Scientist: The binder covers a patch of strands and loops on a YdhG-like domain-containing protein from Actinomycetota.

The target reads: MTSAPNSSSASTSFSTVSKQRHGEMTDDMTVDEYLENAPEPHRTTLCQIRESLRNILPEATEGLSYGVPAFMIDGTPVAGYAYFKNHCGFYPHSGSVLASVADELADYDWAKGTLRFPIDAPLPHSLLARLVEARTKQMGT

The starting minibinder reads: DKFLKEKFKISKKELNEILDFLKKKFNLDDDFYQLAKNIVKEVAKEIRDKKQAKNRKDWMKKILEKAIKKVEEFQ

What does that surface offer?

Colleague: The target's rings Y66, F84, H87, Y91 and H93, and a stretch from K112 to R116, faced by binder helices 3 and 4. Structures and outcomes here are computer predictions, not measurements. Each variant swaps binder residues in the baseline, the best design so far.

Scientist: Do L35D and N38D tighten or loosen the modelled complex?

Colleague: They loosen it. L35 rests against target V68 and Y91, and N38 against target Y66. The variant has no reliable pose, perhaps because burying carboxylates against nonpolar groups is costly.

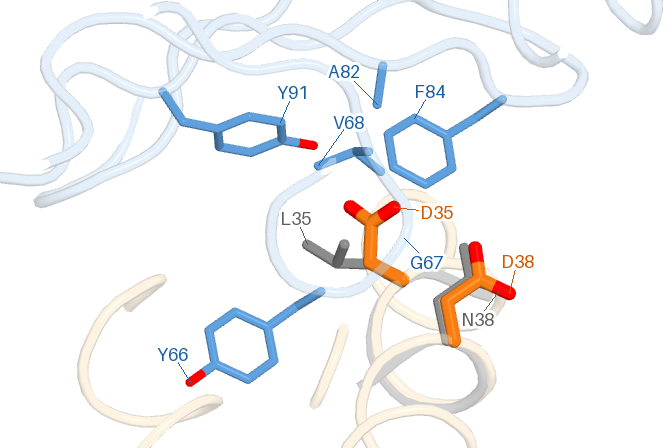
L35D and N38D on the earlier pose near target Y66, V68 and Y91, with old side chains gray, new ones orange and target residues blue. Dashes in these pictures mark polar contacts in a single prediction; some don't hold up in repeat predictions, and the text doesn't count them.

Scientist: Do K5V and E42N hurt binding?

Colleague: No, predicted binding is essentially unchanged. Position 5, in helix 1, makes no lasting contact, and N42 leans on target Y66 as the glutamate does. The baseline stays.

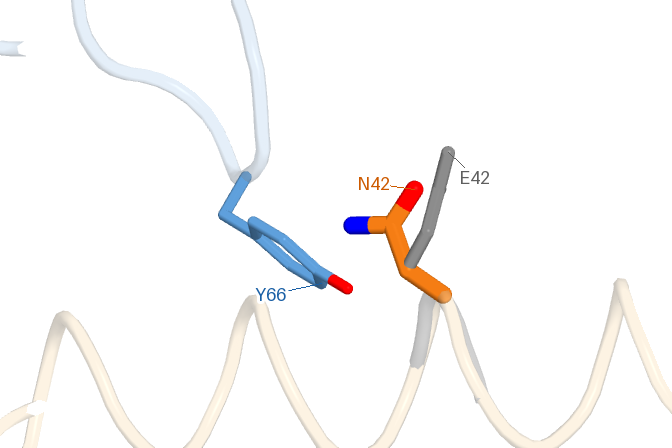
E42N beside target Y66.

Scientist: Is the effect of K66R and F74Y on affinity positive, negative or null?

Colleague: Null, as computed, so neither is kept. Binder position 66 stays off the interface. F74, in helix 4, meets target Y66, Y91 and H93; tyrosine keeps the last two and hydrogen-bonds to target T114 through its backbone, apparently an even trade.

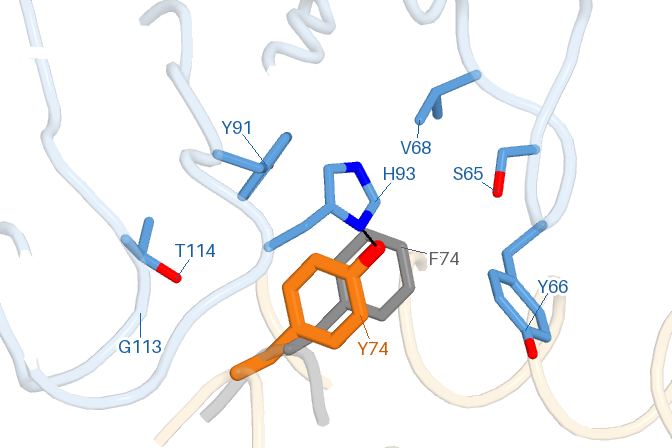
F74Y among target Y66, Y91, H93 and T114.

Scientist: Would a variant with E42Q and E72D be preferred?

Colleague: Yes, it is predicted to bind better and becomes the baseline. The pose shifts, and binder Q34 leaves target F84. Q42 still leans on target Y66 but adds a hydrogen bond to its backbone, plausibly because an amide can donate one. Position 72, previously unengaged, gains a salt bridge and a backbone hydrogen bond with target K112. Either swap could be responsible.

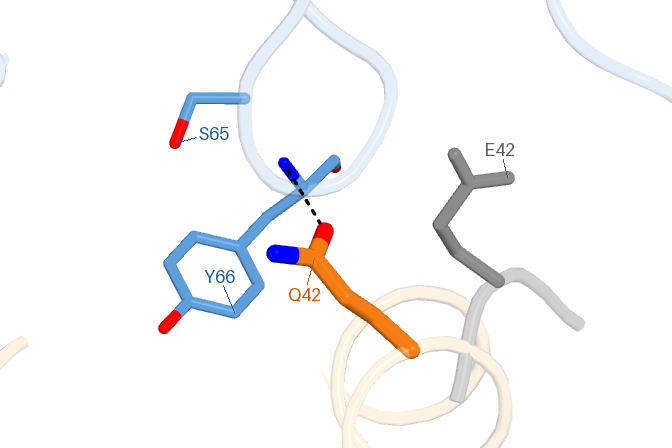
E42Q beside target S65 and Y66.

Scientist: Do E73Y and F74W compromise binding?

Colleague: Yes, in the prediction. Y73 settles against target H93, which glutamate only grazes, but W74 loses phenylalanine's hold on target Y66, Y91, H93 and T114. The binder shifts and D72's salt bridge breaks. Tryptophan may be too bulky here.

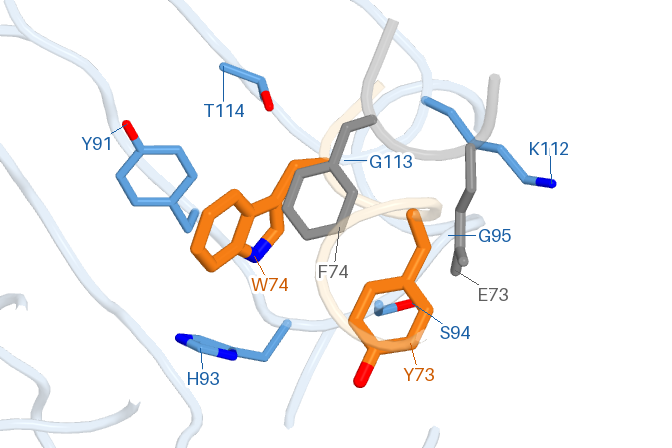
E73Y and F74W near target Y91, H93 and T114.

Scientist: Are A36L and N38D an upgrade?

Colleague: No, a large predicted downgrade, with no dependable pose. A36 has no lasting target contact, but N38 now hydrogen-bonds to the backbone of target Y66 and nestles against Y66 and G67. Both variants containing D38 suffer, so I suspect the charge.

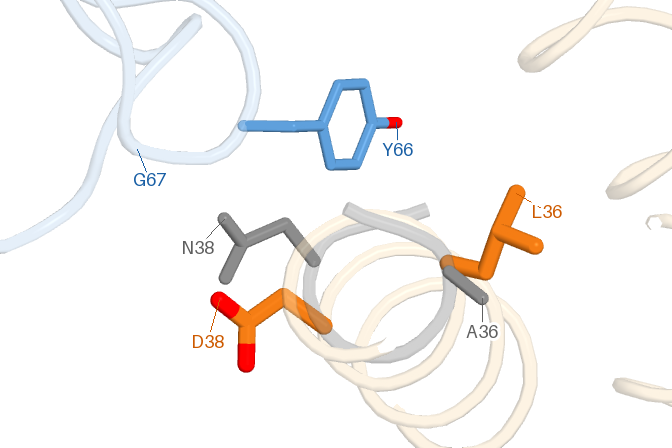
N38D and A36L near target Y66 and G67.

Scientist: Do K2N and F32M strengthen or weaken the modelled complex?

Colleague: They strengthen it, and both carry forward. Position 2 is off the interface, M32 only brushes target T114 where phenylalanine rests on it, and binder Q34 regains target F84. These contacts don't clearly explain the gain.

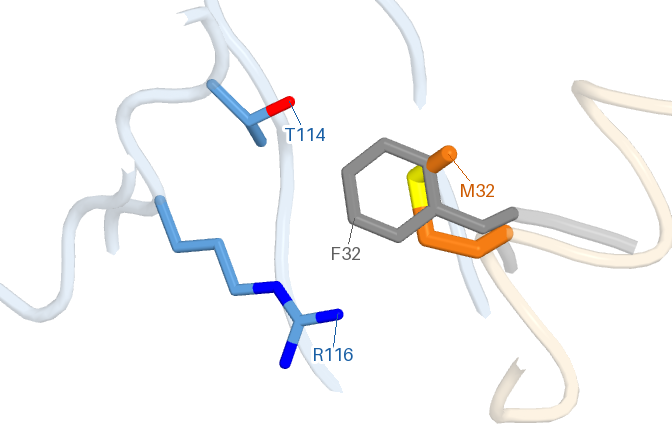
F32M near target T114 and R116.

Scientist: Do Q42S and F74Y hurt?

Colleague: Yes, predicted binding falls. Y74 keeps phenylalanine's contacts with target Y91 and T114. The shorter S42 bonds to the backbone of target G67 instead of Y66, and D72 loses its backbone bond to target K112. Since F74Y seems tolerated earlier, serine is the likelier cause.

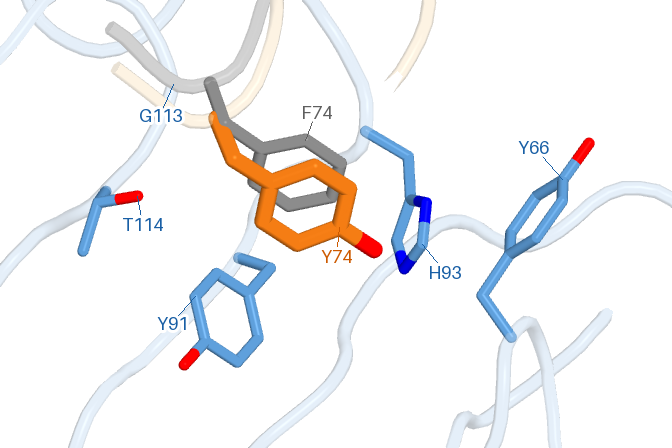
F74Y near target Y91 and T114.

Scientist: What effect do N38S and E73Q have on affinity?

Colleague: A negative one, as modelled. Q73 gains a hydrogen bond to the backbone of target H93, but S38 loses asparagine's bond and only skims target Y66 and G67. Serine may be too short. D72's backbone bond also goes.

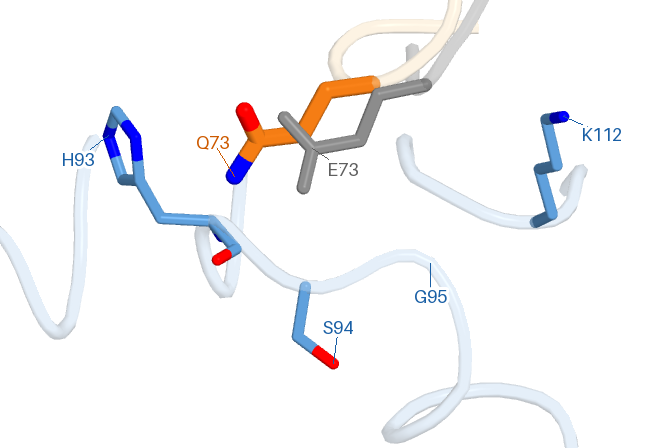
E73Q beside target H93 and S94.

Scientist: Would N38L with F74I be preferred?

Colleague: No, the baseline is predicted to bind far better, and the variant has no trustworthy placement. Leucine cannot make N38's side-chain hydrogen bonds, and isoleucine removes the ring lying against target Y91. Either loss could matter.

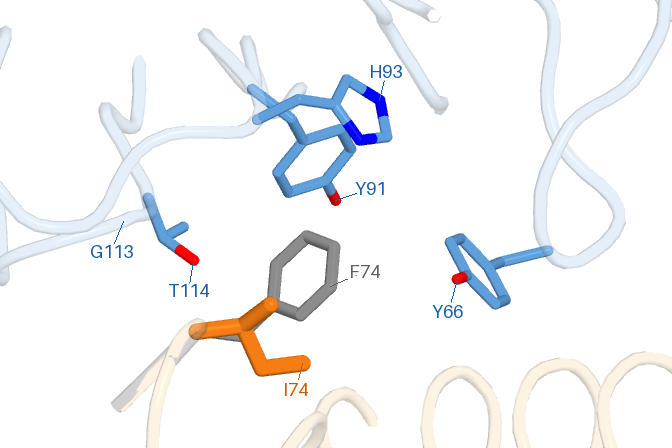
F74I on the earlier pose, near target Y66, Y91 and T114.

Scientist: Do L35F and Q75E compromise binding?

Colleague: Yes, computed binding weakens. F35 reaches target Y66 and V68 as well as leucine's partner Y91, while position 75 grazes target A111 and K112 either way. Binder Q34 loses target F84, so the larger ring may disturb helix 3.

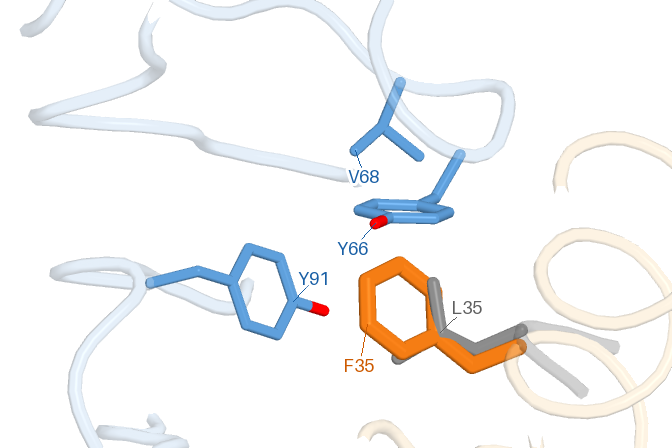
L35F against target Y66, V68 and Y91.

Scientist: Are D72E and E73K an upgrade?

Colleague: No, a steep downgrade in the model, with no credible pose. Lengthening D72 may spoil its pairing with target K112, and K73 would put a positive charge near that same lysine.

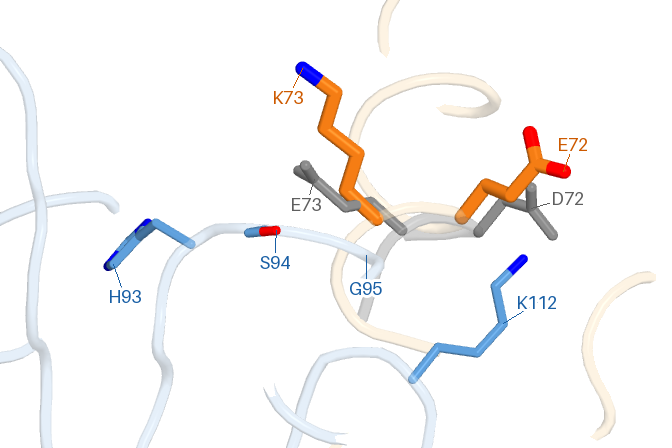
D72E and E73K near target H93 and K112.

Scientist: Do N38Q and F74P tighten or loosen the modelled complex?

Colleague: They loosen it greatly, leaving the pose uncertain. Glutamine keeps the amide but may overshoot the backbone of target Y66. Proline removes the ring that meets target Y91 and could distort the end of helix 4.

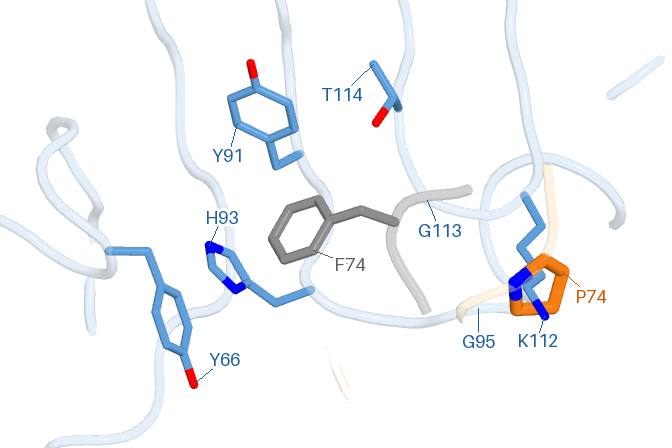
F74P on the earlier pose, near target Y91, G113 and T114.

Scientist: Do M32L and I39R hurt binding?

Colleague: Yes, badly, by prediction, and no convincing pose emerges. M32 hardly meets target T114, whereas I39 sits against target Y66. A long, charged arginine in that nonpolar contact is the likelier problem.

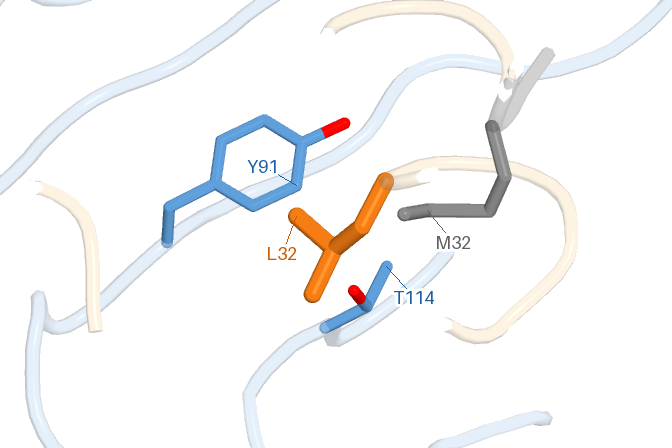
M32L near target Y91 and T114.

Scientist: How do K70Y and D72Q affect affinity?

Colleague: The computed effect is strongly negative, without a reliable pose. K70 lies along target Y66, where a rigid ring may not fit, and neutral glutamine cannot form D72's salt bridge with target K112.

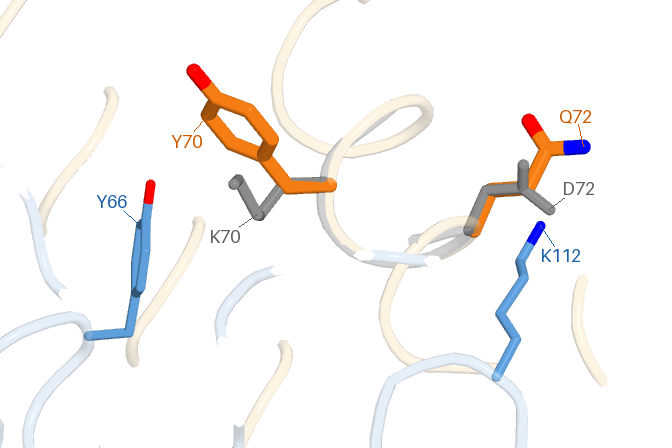
K70Y and D72Q on the earlier pose, near target Y66 and K112.

Scientist: Would D29T with Q42K be preferred?

Colleague: No, the baseline is expected to bind much better. T29, in a binder loop, gives up the salt bridge to target R116. K42 still touches target Y66 but loses the bond to its backbone, and N38 slips off target G67. This variant can't separate the two swaps.

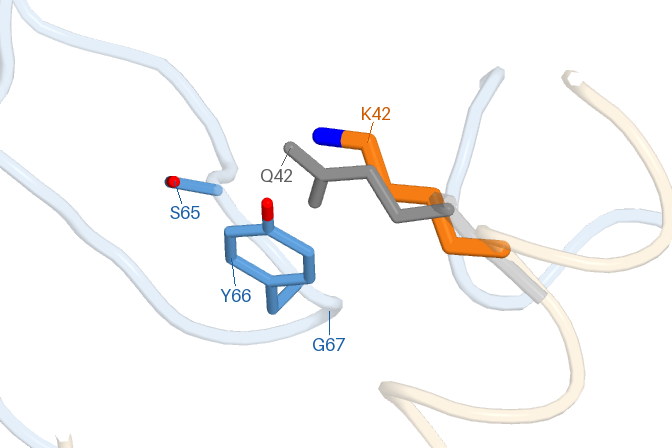
Q42K beside target S65, Y66 and G67.

Scientist: Do D29G and R56Y compromise binding?

Colleague: No, they are a predicted improvement and enter the baseline. G29 also gives up the bridge to target R116, and position 56, in helix 4, has no lasting contact before or after. The contacts don't explain the gain, but D29's bridge looks dispensable, which points toward Q42K in the previous variant.

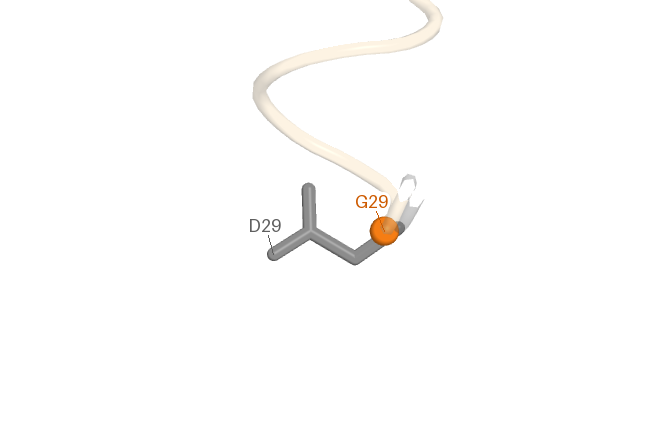
D29G, with no target residue close enough to draw.

Scientist: Are D1S and Q52L an upgrade?

Colleague: No, a large predicted downgrade. Neither loop position engages the target, before or after, yet the pose shifts. D31 loses a salt bridge with target R116, and D72 and E73 lose backbone bonds to target K112 and G113. Why these swaps move the binder is unclear.

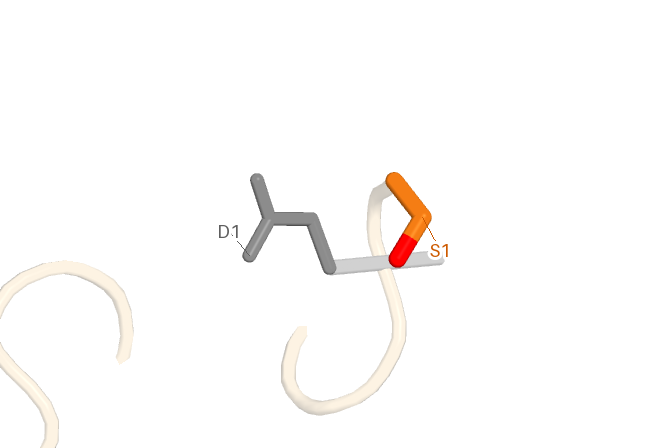
D1S, with no target residue close enough to draw.

Scientist: Do L35M and F74N tighten or loosen the modelled complex?

Colleague: They loosen it. M35 presses on target Y91 and H93, where leucine only grazes Y66 and Y91. N74 hydrogen-bonds to target H93 but surrenders phenylalanine's contacts with Y66, Y91, G113 and T114. The binder shifts and D72 releases target K112, suggesting that the ring helps seat helix 4.

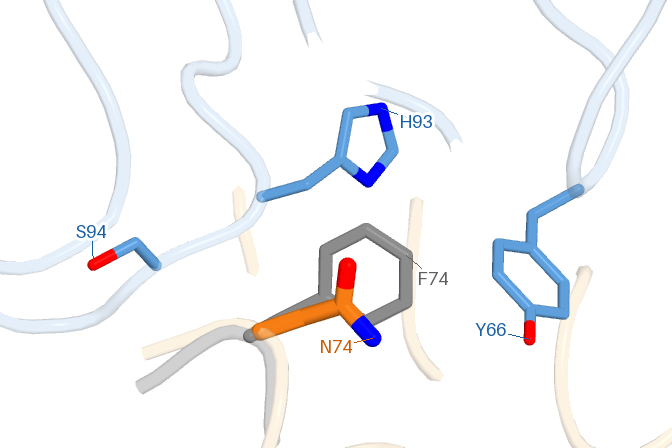
F74N near target Y66, H93 and S94.

Scientist: Which design comes out best?

Colleague: The one carrying K2N, D29G, F32M, E42Q, R56Y and E72D. It has a confidently modelled interface and is predicted to bind far better than the start.

Its sequence is: DNFLKEKFKISKKELNEILDFLKKKFNLGDDMYQLAKNIVKQVAKEIRDKKQAKNYKDWMKKILEKAIKKVDEFQ

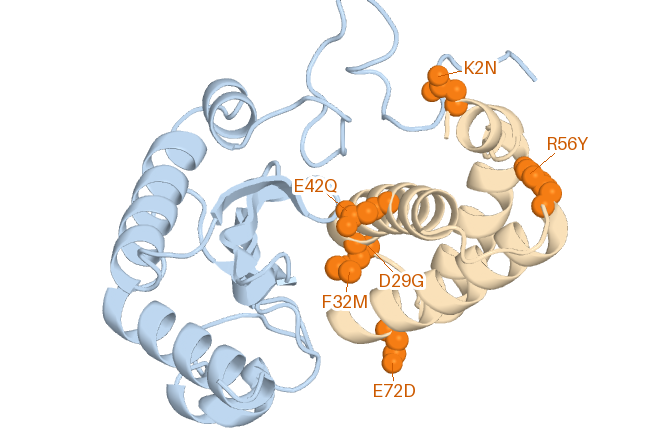
The final complex, with the target pale blue, the binder pale orange and changed side chains as orange spheres.

Scientist: So what does this target want from a binder?

Colleague: The predictions favor surrounding target Y66, with amides at binder N38 and Q42 bonding to its backbone, and I39 and K70 against it. They favor phenylalanine at 74 against target Y66 and Y91, with tyrosine apparently tolerated, and a short acid at 72 for target K112. The backbone of binder residues 72 to 75 bonds to the target's K112 to T114 loop, while binder D31 engages target F84, H87 and R116.

They disfavor replacing N38 or L35, serine or lysine at 42, positive charge at 39 or 73, and tryptophan or non-aromatic residues at 74. Even swaps away from the interface can move the pose. Because every swap comes paired, each preference remains an inference.